# Side-chain replacements in a nanobody against GlnR

The target is the bacterial HTH-type transcriptional regulator GlnR.

Target sequence: MSLSKITAHMVKIDPDMPLYSIGVVEDILGIPQRILRTYEEKGVIRPSRSDTNRRLYSQTDLSKIQYVHYLTHIKKVNLSGVKEIFDLLGKIPAEAREIILAESEQEIQALSEEKKKILHEGAEDIEKEILTK

Starting nanobody, numbered sequentially along the chain: DVQLVESGGGVVQPGGSLRLSCVASGYTISSRDMGWYRQAPGKEREKVAHINKYGDTLYADSAKGRFTISRDESKNTVYLQMNSLRPEDTAAYYCRALGVFLFFEYWGQGTLVTVSS

The two are predicted to dock like this:
Amino acid sequence: MSLSKITAHMVKIDPDMPLYSIGVVEDILGIPQRILRTYEEKGVIRPSRSDTNRRLYSQTDLSKIQYVHYLTHIKKVNLSGVKEIFDLLGKIPAEAREIILAESEQEIQALSEEKKKILHEGAEDIEKEILTK
Amino acid sequence: DVQLVESGGGVVQPGGSLRLSCVASGYTISSRDMGWYRQAPGKEREKVAHINKYGDTLYADSAKGRFTISRDESKNTVYLQMNSLRPEDTAAYYCRALGVFLFFEYWGQGTLVTVSS
Repeated sequence: MSLSKITAHMVKIDPDMPLYSIGVVEDILGIPQRILRTYEEKGVIRPSRSDTNRRLYSQTDLSKIQYVHYLTHIKKVNLSGVKEIFDLLGKIPAEAREIILAESEQEIQALSEEKKKILHEGAEDIEKEILTK
Repeated sequence: DVQLVESGGGVVQPGGSLRLSCVASGYTISSRDMGWYRQAPGKEREKVAHINKYGDTLYADSAKGRFTISRDESKNTVYLQMNSLRPEDTAAYYCRALGVFLFFEYWGQGTLVTVSS
């Protein structure tokens, strides 16, 4: 499935609808499937399951994965720390939360292609840290 | 802080029309996903309409052709125009907003729509 067809379809889809297989998520985000499975195993991401028990991710799931990966691979936070960050985000006023998340989104966008290369090359080291707990 | 306040509900006869409004404060709706949901007594909350951050719209089958979601960014307001109302449209209607990464959501308190037969 080409990324251009996926992107056009995603623009018009309900963000809550579980549509994307783990392979499609890997293609879209550039995150290895083994890392995506680890996020589920550790309870950070909870995708839906199809009638044949395959993982199906929504656009909401993709956005959360992108933020989790940024925390783990750019900010060097382990998955226990990611859970604490989500807990804290849920306890602060919503306006402050949205400002913090918007700043993170801008940073992710600014880290574009160069940081995608660096994140990809460093994935094995971070994967070892993630897998130790 | 973030608040969503719905208005425009009321009692209307079958075939009538209502326009619901959702005014946001502490939150700018431009470039945000917004939606309308409804919950009839004894039923689960269901999506009625959605407008994504690019302006594309989506409707439940029960609403297609009768309901229109729109936004006015200058008033920080999302609307639901409901035409050709039926008794089965009777429900509490809720405005929903999604945050920057889509995984935090915000809800209004709801506005009641009654379509009496």

All structures and binding changes described here are computational predictions, and none has been checked by measurement.

## The CDR loops facing the target's E98 and P15

What happens with Y27V, which replaces a CDR1 tyrosine resting against the target's E98? The replacement is predicted to impair binding, so the starting design remains the reference, the best design so far. Valine still touches E98, and the binder's R32 gains a salt bridge to that glutamate, so the contacts do not explain the setback.

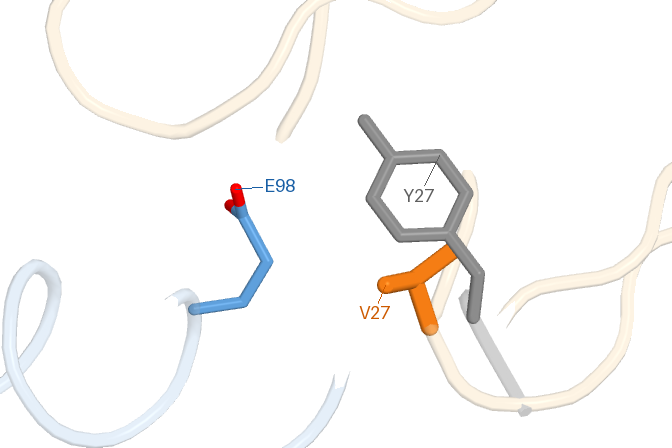
Y27V beside the target's E98, with the old side chain in gray, the new one in orange and target residues in blue. Each close-up shows one of several predicted models, with close polar atoms joined by dashes; a bond that most other predictions lack is treated as absent in the text.

Is there room for G99L in CDR3, where glycine only grazes the target's E98? Predicted binding is far weaker, and glycine stays. Leucine reaches the target's R97, but the binder's neighbouring V100 loses its backbone hydrogen bond to E98 and its contact with the target's A102. The loop probably needs glycine's small size or flexibility to sit properly against this helix.

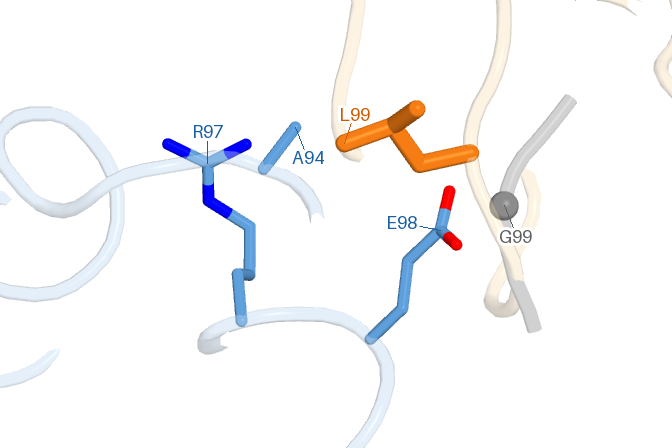
G99L with the target's A94, R97 and E98.

What about D33F, at a CDR1 aspartate that brushes the target's P15? This candidate comes out far behind in the prediction. The ring settles against P15, but the binder's H50 loses that proline, and its K47 loses packing with the target's D14 and a salt bridge to D16. A bulky hydrophobic group here seems to disturb its neighbours.

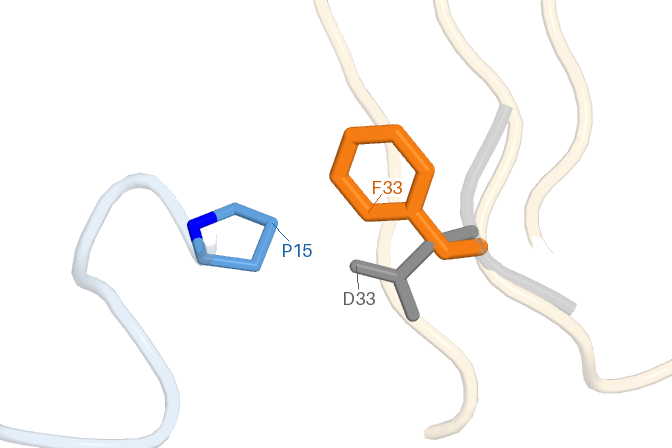
D33F next to the target's P15.

## CDR3 at the target's F86 and D16

How does F103L fare, given that this CDR3 phenylalanine lies against the target's K64, Y67 and F86? It is predicted to improve binding and becomes the reference. Leucine keeps all three partners and adds the target's L101. A compact, branched side chain may fit this largely hydrophobic site better than a flat ring.

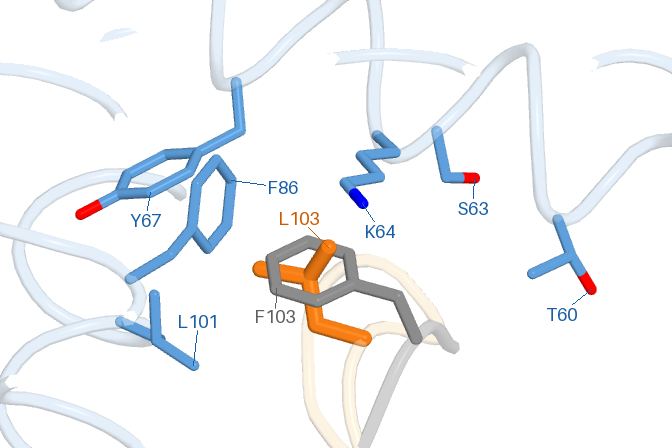
F103L among the target's K64, Y67, F86 and L101.

Can lysine stand in for arginine in R96K, at a CDR3 salt bridge to the target's D16? The replacement is predicted to be tolerated, but brings no gain and is not kept. Lysine makes no stable contact, and the binder's K47 also loses its bridge to D16. These charge pairs may contribute little, as is common for salt bridges exposed to water.

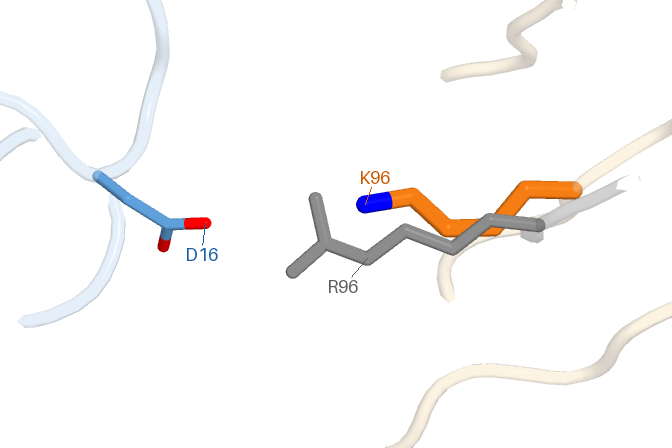
R96K and the target's D16.

What does L103N do to the binder leucine that touches the target's K64, Y67, F86 and L101? The modelled interaction gets much weaker, and leucine is retained. Of those four partners, asparagine keeps only K64. The two side chains are similar in size, so the likely problem is polarity: an amide is a poor match for aromatic and aliphatic neighbours.

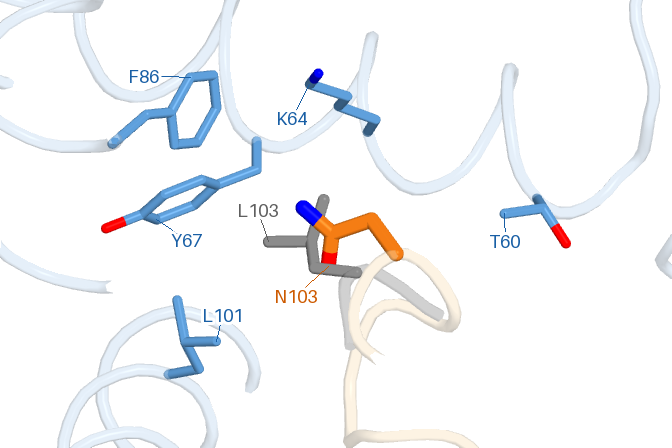
L103N with the target's K64, Y67, F86 and L101.

## CDR1 beside the target's E95 and E98

How does a positive charge fare in Y27R, where the binder's tyrosine leans on the target's E98? Predicted binding is about the same, and the reference stands. Arginine finds no lasting partner, although the binder's I29 now touches E98 and its K53 pairs with the target's E105. Those gains may offset the lost tyrosine contact.

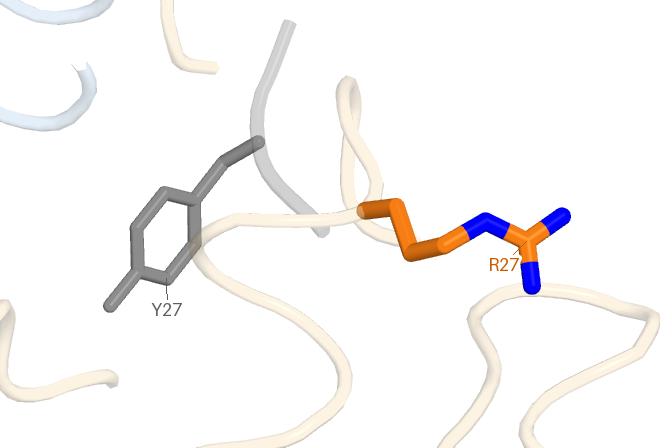
Y27R with the old binder laid onto the new pose, and no target residue near enough to draw.

And what of Y27P, which swaps the same tyrosine on the target's E98 for a rigid proline? It comes out level in the prediction, so tyrosine stays. Proline touches the target's E95 instead. An aromatic ring appears dispensable here, though it remains unclear why valine fares worse than arginine or proline.

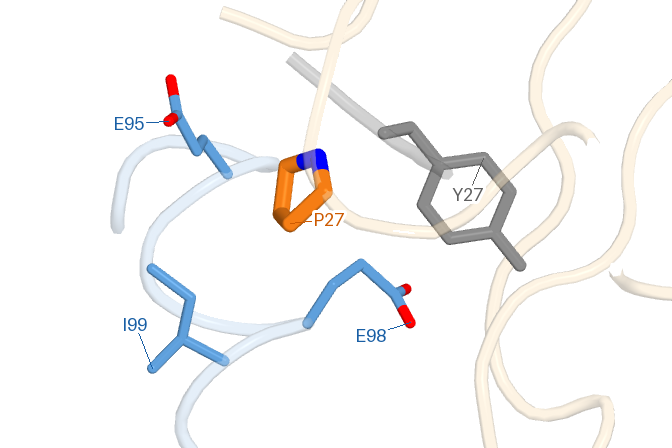
Y27P near the target's E95, E98 and I99.

## CDR3 along the helices, with CDR1 and CDR2 alongside

What follows from Y54W+F104L, when CDR2's Y54 has no stable contact in the reference and CDR3's F104 lies across the target's L89, G90, R97 and L101? The pair is predicted to be very damaging and is dropped. Tryptophan finds no partner either, while leucine keeps only R97 and L101. The lost reach toward L89 and G90 is a plausible cause, but the two replacements cannot be judged separately.

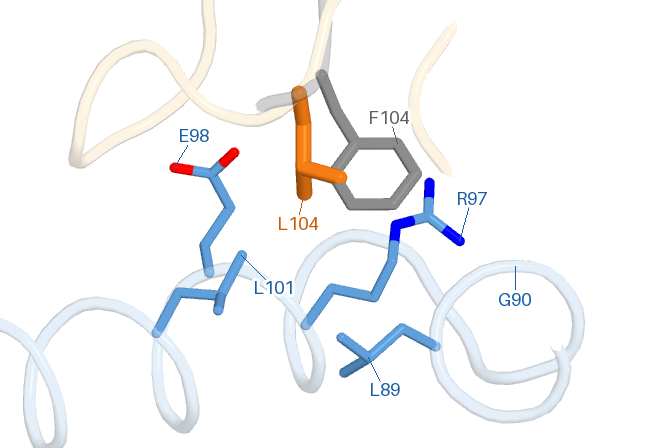
F104L with the target's L89, G90, R97 and L101.

What does F101L do at a CDR3 ring that touches the target's S63, Y67, L101, S104, E105 and I108? This candidate comes out ahead in the prediction, and F101L joins F103L in the reference. Leucine packs against only Y67, E105 and I108, while the binder's L98 picks up the target's P15. The smaller side chain may let the loop settle more comfortably, suggesting that fit can matter more than breadth of contact.

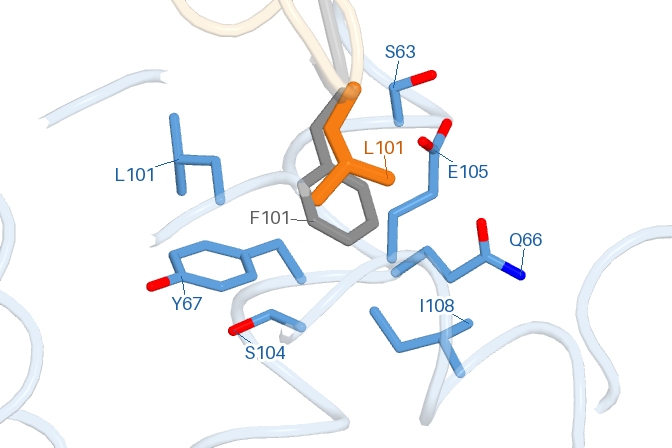
F101L among the target's S63, Y67, L101, S104, E105 and I108.

Does the branch point matter in L102I, where the binder's leucine meets the target's Q59, T60 and S63? Predicted binding is weaker, so the reference is unchanged. Isoleucine holds T60 and S63 but loses Q59. Branching next to the backbone probably makes it harder to cover this stretch of helix.

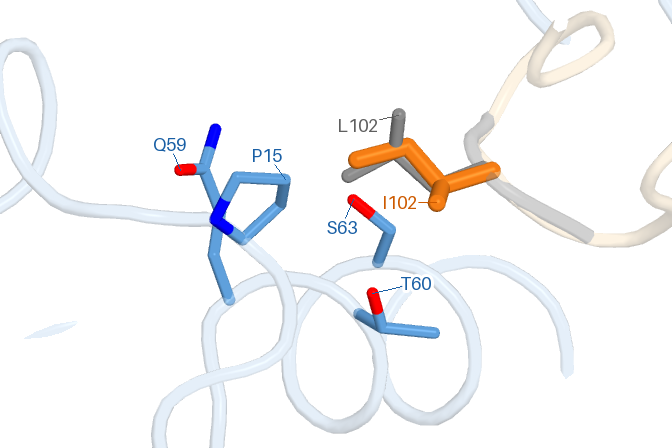
L102I beside the target's P15, Q59, T60 and S63.

How about L58E, at a CDR2 leucine lying against the target's I13 and D14? The modelled interaction gets weaker, and the candidate is set aside. Glutamate still touches I13 and forms a hydrogen bond to the backbone of D14. That bond may not repay the cost of putting a negative charge near an aspartate and giving up hydrophobic surface.

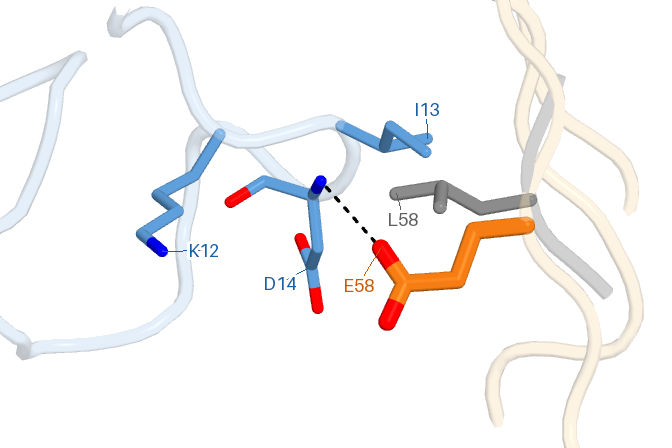
L58E with the target's K12, I13 and D14.

What comes of G26L+L101H, which changes a CDR1 glycine skimming the target's E95 and the CDR3 leucine against its Y67, E105 and I108? Together they are predicted to impair binding severely, and neither is kept. The binder's L26 has no stable partner. Histidine hydrogen bonds to the target's E105 and E98 backbone and packs against its E98, L101 and A102, leaving Y67 and I108. The binder's V100 also loses its backbone hydrogen bond, and its V2 loses the target's A94 and E95. The new polar contacts may be a poor exchange, though either replacement could be responsible.

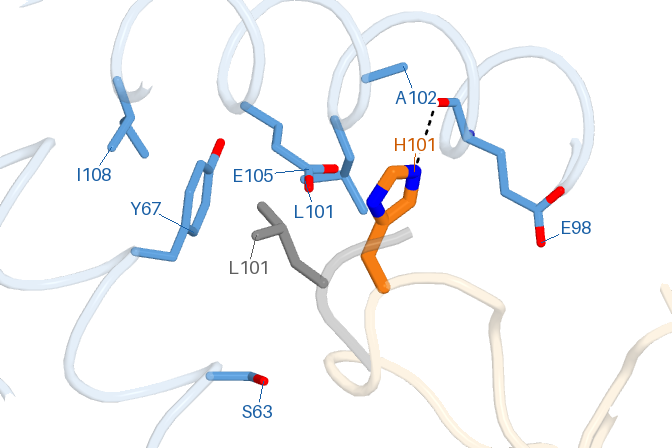
The binder's L101H with the target's Y67, E98, L101, A102, E105 and I108.

What is the effect of S31G+L102M, pairing a CDR1 serine that has no regular contact with the CDR3 leucine on the target's Q59, T60 and S63? Predicted binding is stronger, and both replacements enter the reference. Glycine likewise makes no stable contact, while methionine keeps all three partners and adds the target's P15. Its long, flexible chain may bridge helix and loop, but glycine could also help by changing the shape of CDR1.

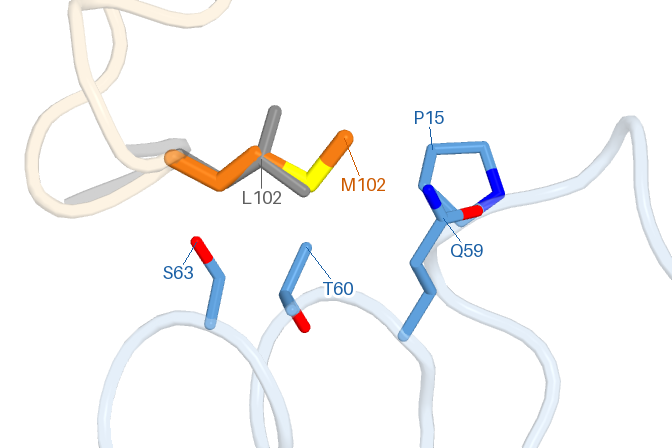
L102M beside the target's P15, Q59, T60 and S63.

## Around the target's I13, D14 and P15

What changes with H50I, at a CDR2 histidine touching the target's P15? The prediction is essentially unchanged, and histidine stays. Isoleucine contacts both D14 and P15 on the target, while the binder's K47 loses its salt bridge to the target's D16. Histidine's polar ring does not seem essential here.

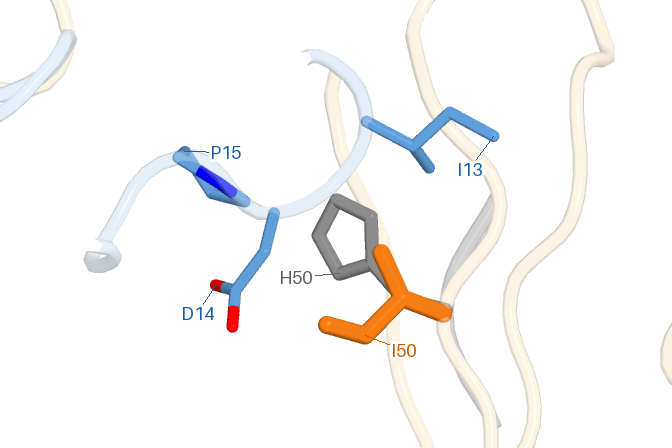
H50I with the target's I13, D14 and P15.

How does D33M fare, where the binder's aspartate only brushes the target's I13 and P15? It is predicted to be damaging and is not carried forward. Methionine packs against P15, but the binder's M102 loses that contact and its K47 loses the bridge to the target's D16. As with phenylalanine, a larger hydrophobic residue seems to compete for a proline that other side chains already cover.

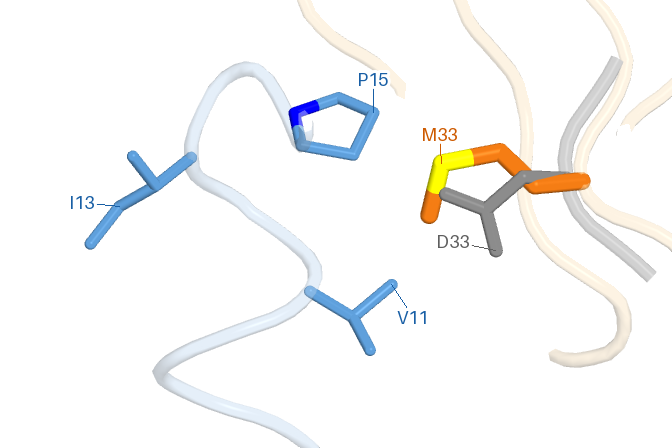
D33M near the target's V11, I13 and P15.

Does T57I make a difference, at a CDR2 threonine just within reach of the target's I13? The modelled interaction holds steady, and the reference keeps threonine. Isoleucine makes the same glancing contact, so this position is probably too peripheral for extra hydrophobicity to count.

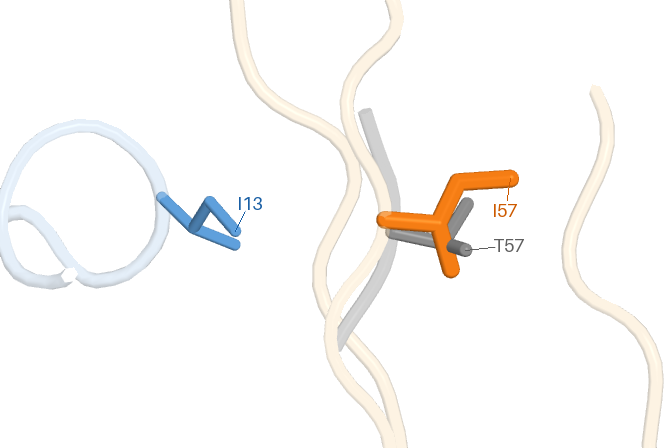
T57I next to the target's I13.

## CDR3 near the target's L89 and R97

What happens with F104Q, at the binder ring spanning the target's L89, G90, R97 and L101? The candidate comes out behind in the prediction, and phenylalanine stays. Glutamine keeps only R97, and the binder's Y106 loses its packing against that arginine. Both glutamine and leucine lose L89 and G90, which suggests that this site suits a large hydrophobic ring.

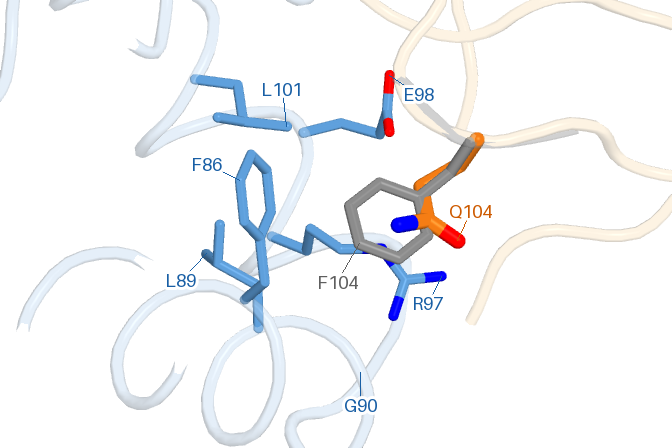
F104Q among the target's L89, G90, R97 and L101.

## The interface as a whole

The best design is S31G+F101L+L102M+F103L. Its predicted binding is far stronger than that of the starting nanobody, and its interface is modelled with confidence.

Its sequence: DVQLVESGGGVVQPGGSLRLSCVASGYTISGRDMGWYRQAPGKEREKVAHINKYGDTLYADSAKGRFTISRDESKNTVYLQMNSLRPEDTAAYYCRALGVLMLFEYWGQGTLVTVSS

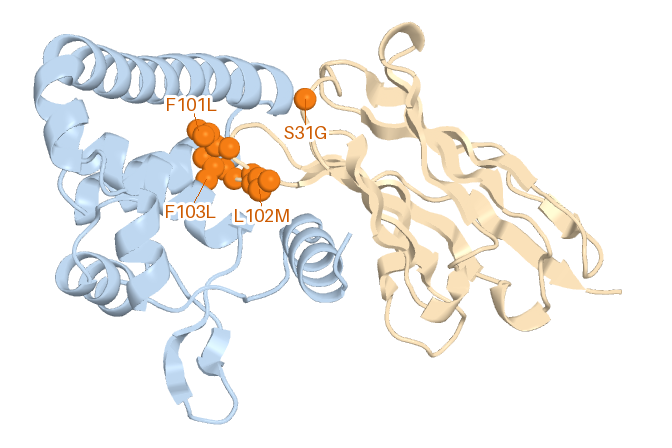
The whole final complex, with the target in pale blue, the binder in pale orange and side chains that differ from the start as orange spheres.

The predictions favor a binder whose hydrophobic CDR3 carries the interface, with each side chain shaped to its site. Leucine suits binder position 101, against the target's Y67, E105 and I108, and position 103, against its K64, Y67, F86 and L101. Phenylalanine suits 104, where it reaches the target's L89 and G90. At 102, flexible methionine is favored, although it appears only together with glycine at 31. Around this core, the binder's V100 and Y106, neither of them varied, hydrogen bond to the target's E98, and the binder's L58 covers the target's I13 and D14.

The predictions argue against polar side chains at binder positions 103 and 104, isoleucine at 102, a negative charge at 58, and hydrophobic bulk in place of G99 or D33. Binder positions 50, 57 and 96 accept the replacements tried without gain, and 27 accepts arginine or proline but not valine. Overall, the models prefer well-fitted hydrophobic side chains that leave their neighbours room to make their own contacts.